The target is the sulfurtransferase-like selenium metabolism protein YedF from Eubacteriales Family XIII. Incertae Sedis.

Target sequence: MSETKKIAIMIAADVIGAGDEELGHNLMKSYIYSLTEADVKPETIMFLNKGVYLTTKNSPVLDLIKQLEADGVEILSCGACLDFYQLNDALEVGTVTNMYSNVEIMHEADNTIVIS

Starting binder: SLERARRVYRRVEEILRSEGLTLRSIYLEARERKGKYYVYPSLIYEVDGEVREEIERIVFDSVEEVKRFWNLMEKKAKKYGVKIFLSDSGVFNQ

In silico complex, binder last:
């Protein structure tokens, strides 16, 4: 019988791909939007490095990520990354995490997807 | 363990008292797993313009121990004007 598949996603950038930056930002927005529409949701999305710009004040995808959280997706942002970019007080969705916890989450997941 | 908690507390004091080190922020994450409580203190400090992170993993047997460590770290951070950010992942709502 089917079991709930644990999908963990790590988003380590605010763009998808190393090409054109404007296209990369638009692809990230499209990806997040598509996640809100997907029948199968990830259990956890971890934001690292520049990815923490997506979960903080002024993010163009903030409402979409809030929708994912409301749908039961755990939203986690790297504390050291928030500190590095001086976004400590700007987190608007989800909670903070760290690399120890990230590794444990990734190793416990049935499928881990990395967007970097 | 209580020994790791004491070590983290001493490390915070060492950073605060050291010339050339600046404690920028402290992040504490707590997660419950199989009846045990894991706390991940992350100390973020600066040395010679470079940001460093030290992370520890502490296992506690009870929520009360987590709350005690939480309060101790928060009190220290506030005393020295260090920003501290807490994520309990629902651990304290039992």
């Amino acid at each position: 019988m089917s079991e709930t598949k644990k999908i963990a996603i790590m988003i380590a950038a605010d763009v998808i791909g190393a090409g054109d930056e404007e296209l990369g930002h638009n692809l990230m927005k499209s990806y997040i939007y598509s996640l809100t529409e997907a029948d199968v949701k990830p259990e956890t999305i971890m934001f690292l490095n520049k990815g923490v710009y997506l979960t903080t004040k002024n993010s163009p995808v903030l409402d979409l990520i809030k929708q994912l959280e409301a749908d039961g997706v755990e939203i986690l942002s790297c504390g050291a990354c928030l500190d590095f970019y001086q976004l400590n007080d700007a987190l608007e969705v989800g909670t903070v995490t760290n690399m120890y916890s990230n590794v444990e989450i990734m190793h416990e997941a049935d499928n881990t997807i990395v967007i970097s | 363990s209580l020994e790791r908690a004491r070590r983290v507390y001493r490390r915070v004091e060492e950073i605060l008292r050291s010339e050339g080190l600046t404690l920028r922020s402290i992040y504490l994450e707590a997660r419950e797993r199989k009846g045990k409580y894991y706390v991940y203190p992350s100390l973020i400090y600066e040395v010679d313009g470079e940001v460093r992170e030290e992370i520890e993993r502490i296992v506690f047997d009870s929520v009360e121990e987590v709350k005690r460590f939480w309060n101790l770290m928060e009190k220290k951070a506030k005393k020295y004007g260090v920003k501290i950010f807490l994520s309990d992942s629902g651990v304290f709502n039992q």

All structures and outcomes described here are model-based predictions, and none has been tested experimentally.

## Mutant V51W

The V51W mutant was predicted to bind more tightly than the starting design. Val51, on the binder's third strand, had touched only the target's Phe84. Tryptophan kept that contact, reached Ala80 and formed a hydrogen bond with Asp83. A large ring bearing an NH donor probably suited this helical patch, where nonpolar side chains lie beside a carboxylate. The mutant became the reference, the best design so far and the basis for further mutations.

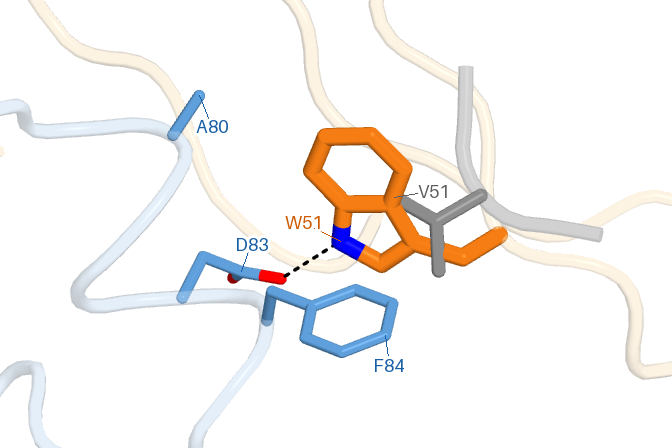
V51W, with the old side chain in gray, the new one in orange and target residues Ala80, Asp83 and Phe84 in blue. Each close-up shows one of several predicted models, with close polar atoms joined by dashes; some don't hold up in repeat predictions, and the text doesn't count them.

## Mutant R24K

For R24K, predicted binding went down. Arg24, on the binder's first strand, had lain against the target's Asp83, forming a salt bridge to its side chain and a hydrogen bond to its backbone. Lysine held no lasting contact with the target. Positive charge alone was evidently insufficient, perhaps because only the longer, forked arginine could serve both acceptors. Arg24 was retained.

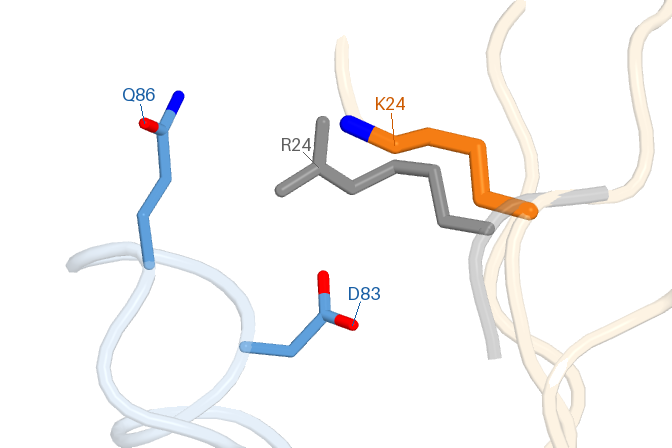
R24K with target residues Asp83 and Gln86.

## Mutant E29M

Compared with the reference, E29M produced about equivalent modelled binding. The binder's Glu29, also on the first strand, had hydrogen-bonded to the target's Thr97, Asn98 and Ser101. Methionine gave up these bonds and rested against Val96 and Thr97, while the binder's Tyr40 and Pro41 gained contacts. The gains may have offset the losses, and the mutation was not kept.

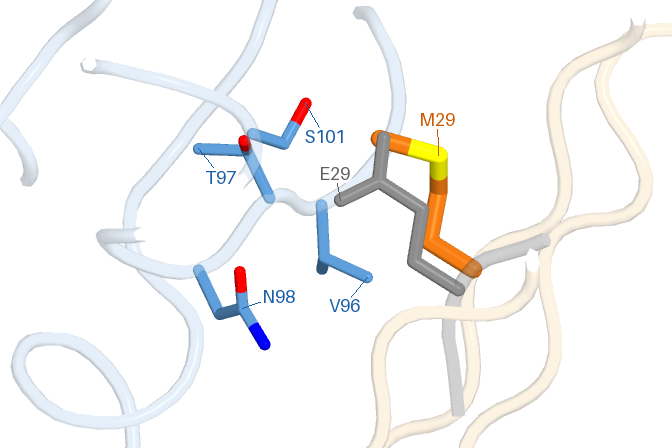
E29M with target residues Val96, Thr97, Asn98 and Ser101.

## Mutant I55M

The prediction for I55M was an improvement. In the reference, Ile55 on the binder's third strand had touched the target's Asn98 and Tyr100, and methionine reached Met99 as well. Its flexible, unbranched chain plausibly fitted better at the start of this target helix, although new contacts from the binder's Tyr27 and Tyr40 may also have contributed. This mutant became the reference.

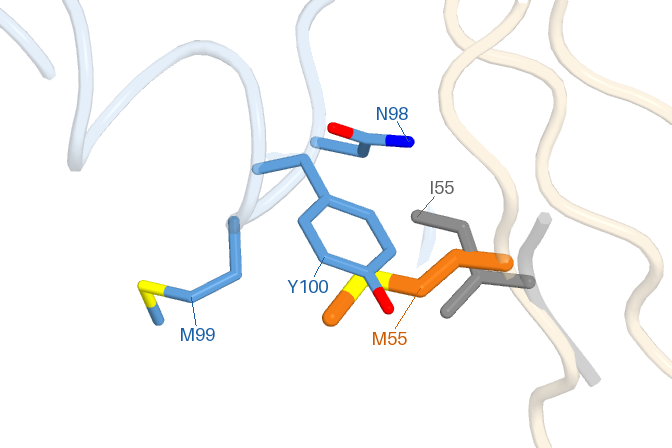
I55M with target residues Asn98, Met99 and Tyr100.

## Mutant S87D

Against the reference, S87D was computed to be worse. Ser87, on the binder's fifth strand, had hydrogen-bonded to the target's Thr95. Aspartate still touched Thr95 but bonded to the backbone of Val96 instead, and the binder's Tyr27 and Glu29 lost hydrogen bonds to the target backbone. A charged group may have been harder to accommodate against this strand than a small hydroxyl. Serine stayed.

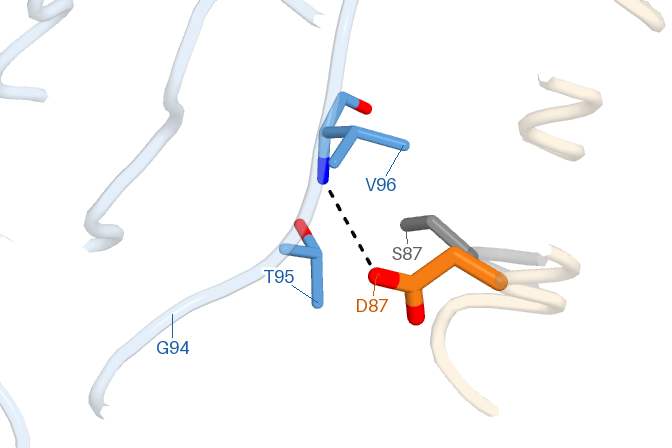
S87D with target residues Gly94, Thr95 and Val96.

## Mutant L28S, E29R, R31Y, E53Q

The mutant combining L28S, E29R, R31Y and E53Q was expected to bind far less tightly than the reference. The binder's Arg31 had formed a salt bridge with the target's Glu74. Arg29 took over that partner, while Tyr31 hydrogen-bonded to the target's Glu104, which lost its salt bridge to the binder's Arg33. Contacts at binder positions 28 and 53 were unchanged. The rearranged charge pairs may have been costly, but no single mutation could be blamed, and none was kept.

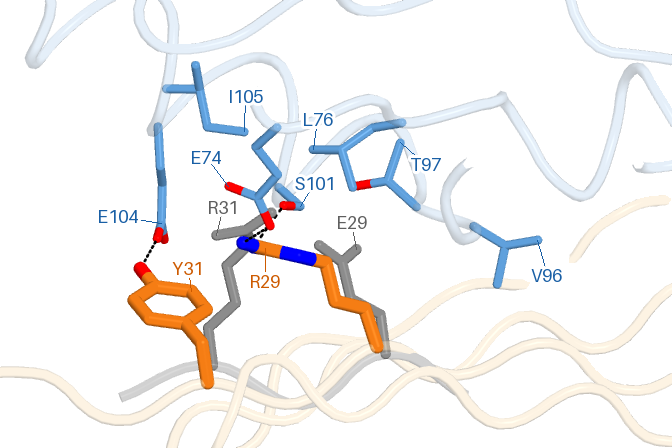
E29R and R31Y with target residues including Glu74, Thr97, Ser101 and Glu104.

## Mutant Y40N

With Y40N, predicted binding fell sharply. Tyr40, on the binder's second strand, had spread across the target's Asn98, Tyr100, Ser101 and Glu104 and hydrogen-bonded to Glu104. Asparagine stayed against Asn98 and bonded to Ser101, but reached neither Tyr100 nor Glu104. The large loss suggested that a small polar group could not replace a ring covering this helix face. Tyr40 was retained.

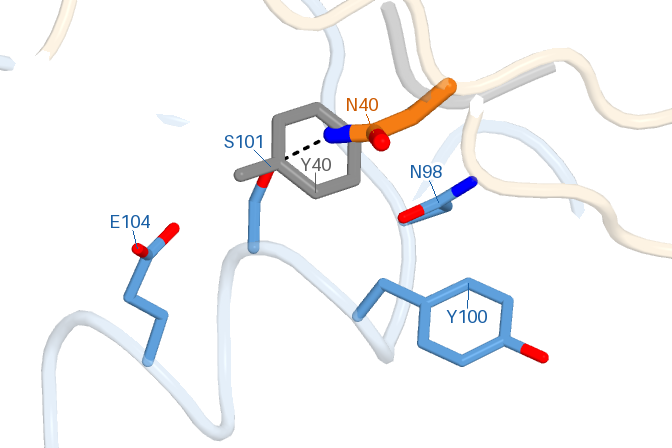
Y40N with target residues Asn98, Tyr100, Ser101 and Glu104.

## Mutant Y40Q, I44H, M55S, F85N

Together, Y40Q, I44H, M55S and F85N produced far looser modelled binding than the reference. Polar residues replaced the binder side chains that had covered the target's Tyr100 region, Ala80, Asp83 and Asn88. The mutant could not be placed reliably on the target, so its contacts were unknown. Loss of so much nonpolar surface was a likely cause, and the set was discarded.

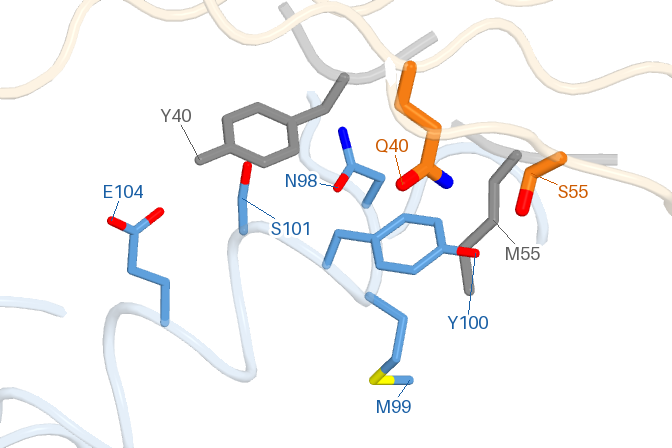
Y40Q and M55S with target residues Asn98, Met99, Tyr100, Ser101 and Glu104.

## Mutant S18E, E29Q, Y45V, E56D

The combination of S18E, E29Q, Y45V and E56D was a predicted improvement. The binder's Gln29 kept the hydrogen bond to the target's Ser101, lay against Val96 and Thr97, and bonded to the backbone of Val96 in place of Asn98. An amide, able to donate as well as accept, may have suited that strand. In a binder loop, Asp56 bonded through its backbone to Asn98, which Glu56 had only grazed. Binder positions 18 and 45 had no persistent target contact before or after. The credit could not be divided, and all four mutations entered the reference.

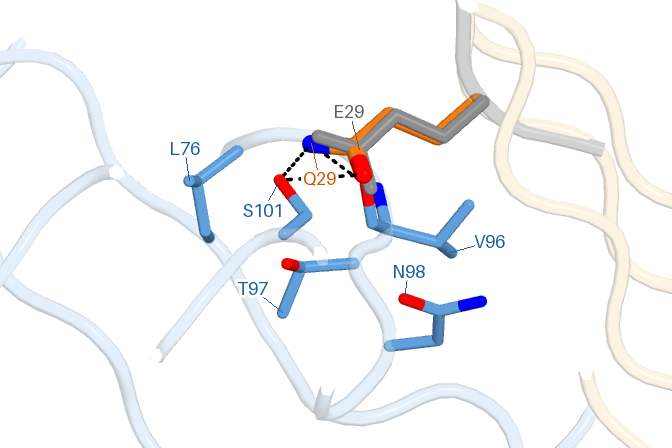
E29Q with target residues Leu76, Val96, Thr97, Asn98 and Ser101.

## Mutant S25K, P41N, I44H, D56M

The set S25K, P41N, I44H and D56M was computed to be far worse than the reference. The binder's Lys25 replaced serine's hydrogen bond to the target's Asp83 with a salt bridge, and His44 added a hydrogen bond to the same residue. Meanwhile the binder's Arg24 lost its bonds to Asp83, suggesting competition for that partner. Backbone hydrogen bonds from binder positions 41 and 56 to the target's Asn98 also disappeared. Either loss could have mattered, and the reference stood.

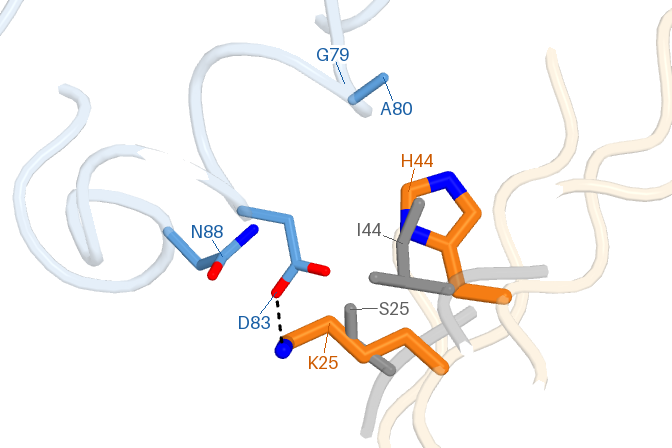
I44H and S25K with target residues Gly79, Ala80, Asp83 and Asn88.

## Mutant K34D

The K34D mutant was expected to bind about as well as the reference. Neither side chain at this binder loop position engaged the target, which probably explained why reversing the charge mattered so little. The mutation was not carried forward.

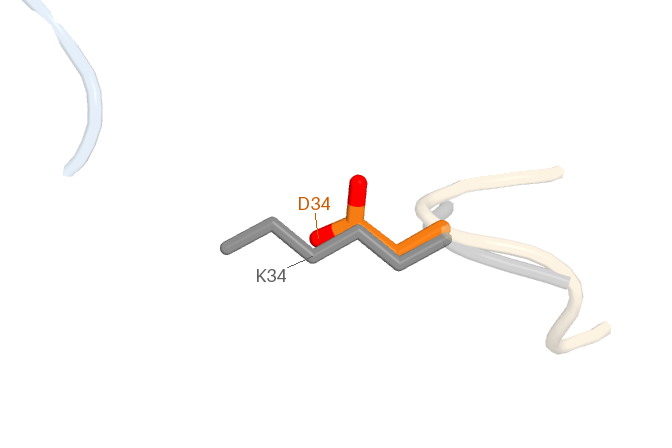
K34D, with no target residue close enough to be drawn.

## Mutant L28R, R31K, F85Y, S87D

For L28R, R31K, F85Y and S87D together, predicted binding dropped steeply. The binder's Lys31 preserved the salt bridge to the target's Glu74 but lost arginine's contact with Ile105. Tyr85 added a hydrogen bond to the target's Asp89, Asp87 kept one to Thr95, and Arg28 remained marginal. These modest shifts did not explain so large a decline, although S87D had already been unfavorable alone. The set was dropped.

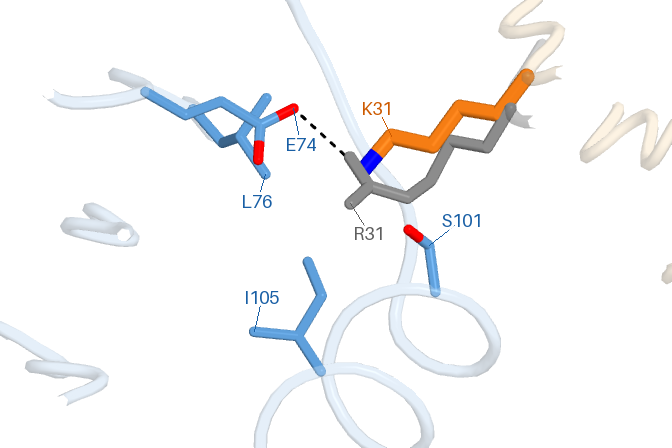
R31K with target residues Glu74, Leu76, Ser101 and Ile105.

## Mutant Y27L

Relative to the reference, Y27L gave looser modelled binding. Tyr27, on the binder's first strand, had touched the target's Gly79, Leu82 and Val96 and hydrogen-bonded to Asn88. Leucine reached only Gly79. The site apparently called for both the breadth of the ring and its polar tip, and tyrosine stayed.

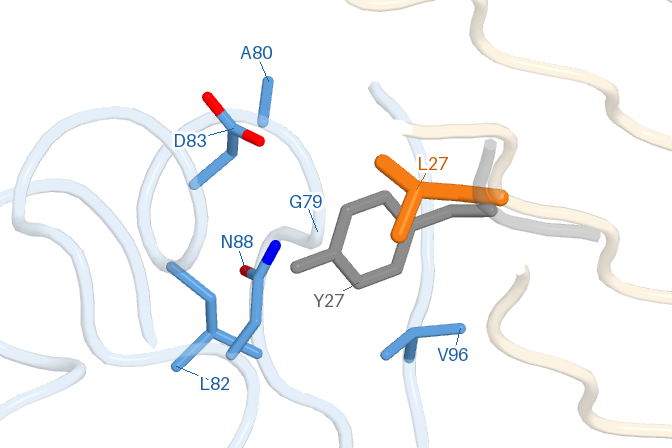
Y27L with target residues including Gly79, Leu82, Asn88 and Val96.

## Mutant L28M

The prediction for L28M was a neutral change. Both side chains only brushed the target's Val96, so this position on the binder's first strand seemed to offer little to gain. Leucine was retained.

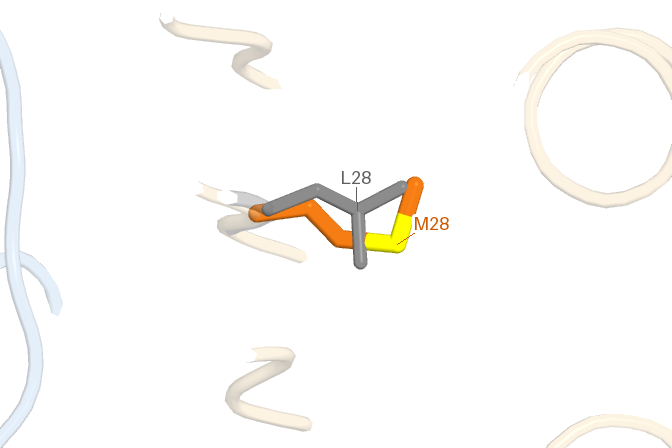
L28M, with no target residue near enough to be shown.

## Mutant L16A

Against the reference, L16A was computed to be about equivalent. This position in the binder's first helix made no lasting target contact with either residue, so shortening the side chain presumably left the interface largely intact. The mutation was not adopted.

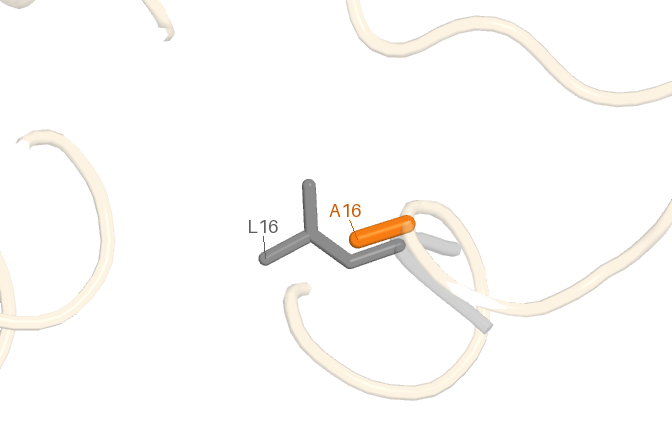
L16A, with no target residue within drawing range.

## Mutant N71E

The N71E mutant was predicted to bind about as tightly as the reference. Neither residue engaged the target from this position in the binder's second helix, and the added charge probably had little effect for that reason. Asn71 stayed.

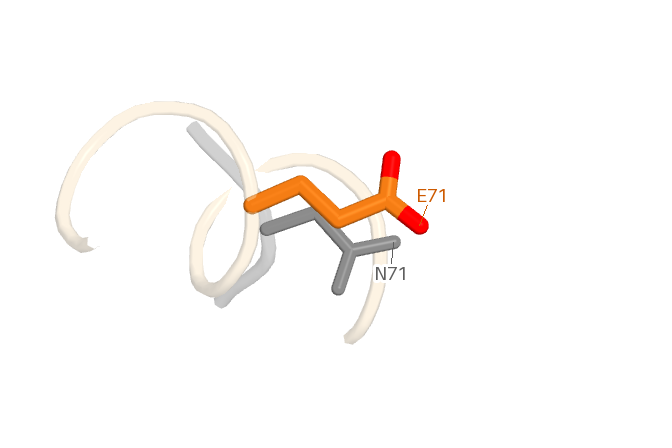
N71E, with no target residue close enough to appear.

## Mutant I44L

With I44L, predicted binding stayed about level. On the binder's second strand, leucine lay against the target's Ala80 and Asp83 just as isoleucine had. The site appeared indifferent to the branching of these equally sized nonpolar side chains, and the reference was unchanged.

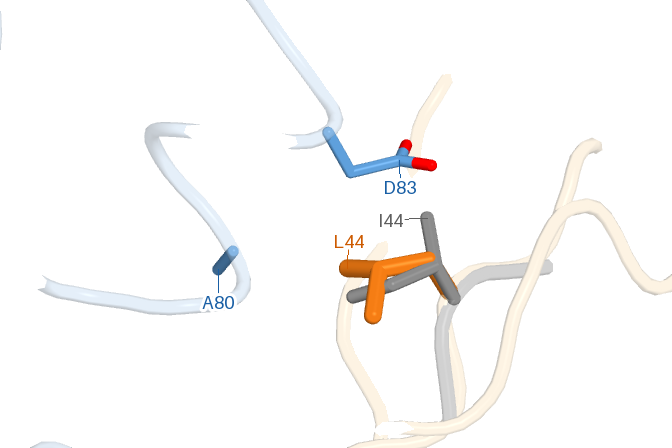
I44L with target residues Ala80 and Asp83.

## Mutant R24Y, Q29N, K83I, F85H

In combination, R24Y, Q29N, K83I and F85H produced far weaker modelled binding than the reference. The binder lost the salt bridges from its Arg24 to the target's Asp83 and from its Lys83 to the target's Asp89. The shorter Asn29 no longer reached the target's Ser101, while His85 gained a hydrogen bond to the backbone of Asn88. Losing Arg24 probably contributed, given the R24K result, but the effects were not separated. None of these mutations was kept.

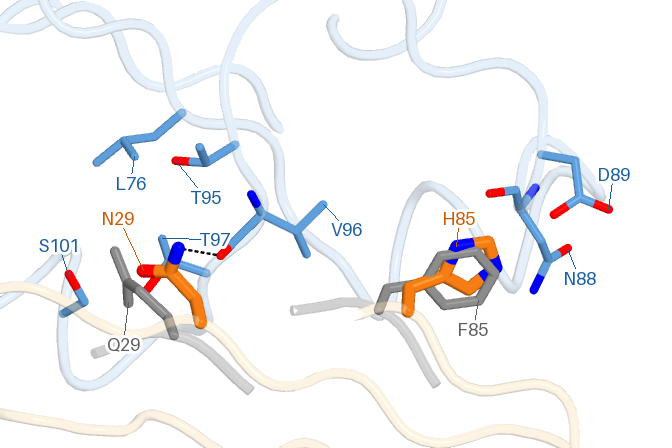
Q29N and F85H with target residues including Asn88, Asp89, Val96, Thr97 and Ser101.

## The resulting design

The best design carried S18E, E29Q, Y45V, V51W, I55M and E56D. It had a confidently modelled interface and was predicted to bind far more tightly than the starting binder.

Final binder: SLERARRVYRRVEEILREEGLTLRSIYLQARERKGKYYVYPSLIVEVDGEWREEMDRIVFDSVEEVKRFWNLMEKKAKKYGVKIFLSDSGVFNQ

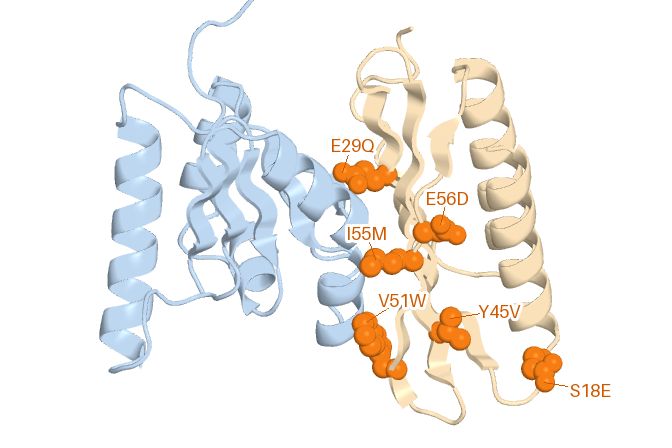
The final complex, with the target in pale blue, the binder in pale orange and side chains differing from the start as orange spheres.

## What the predictions favored

The predictions favored large aromatic side chains on the binder's strands: Tyr40 across the target's Asn98, Tyr100, Ser101 and Glu104, Tyr27 among Gly79, Leu82, Asn88 and Val96, and Trp51 over Ala80, Asp83 and Phe84. Methionine was preferred to isoleucine at binder position 55, beside the target's Met99, while isoleucine and leucine served equally at 44.

Among polar binder residues, single mutations supported arginine at 24, facing the target's Asp83, and serine at 87, facing Thr95. The final binder also paired Arg31 with the target's Glu74, Arg33 and Arg57 with Glu104, and Lys83 with Asp89, although these were not tested individually. Gln29 belonged to an improved combination, but the tolerance of methionine there suggested that a polar side chain was optional.

The predictions argued against shrinking either tyrosine, replacing Arg24 even with lysine, or placing aspartate at 87. More tentatively, they disfavored crowding the target's Asp83 with competing donors or making several nonpolar contact residues polar at once. Single mutations at binder positions 16, 28, 34 and 71, at or beyond the edge of the interface, made little predicted difference.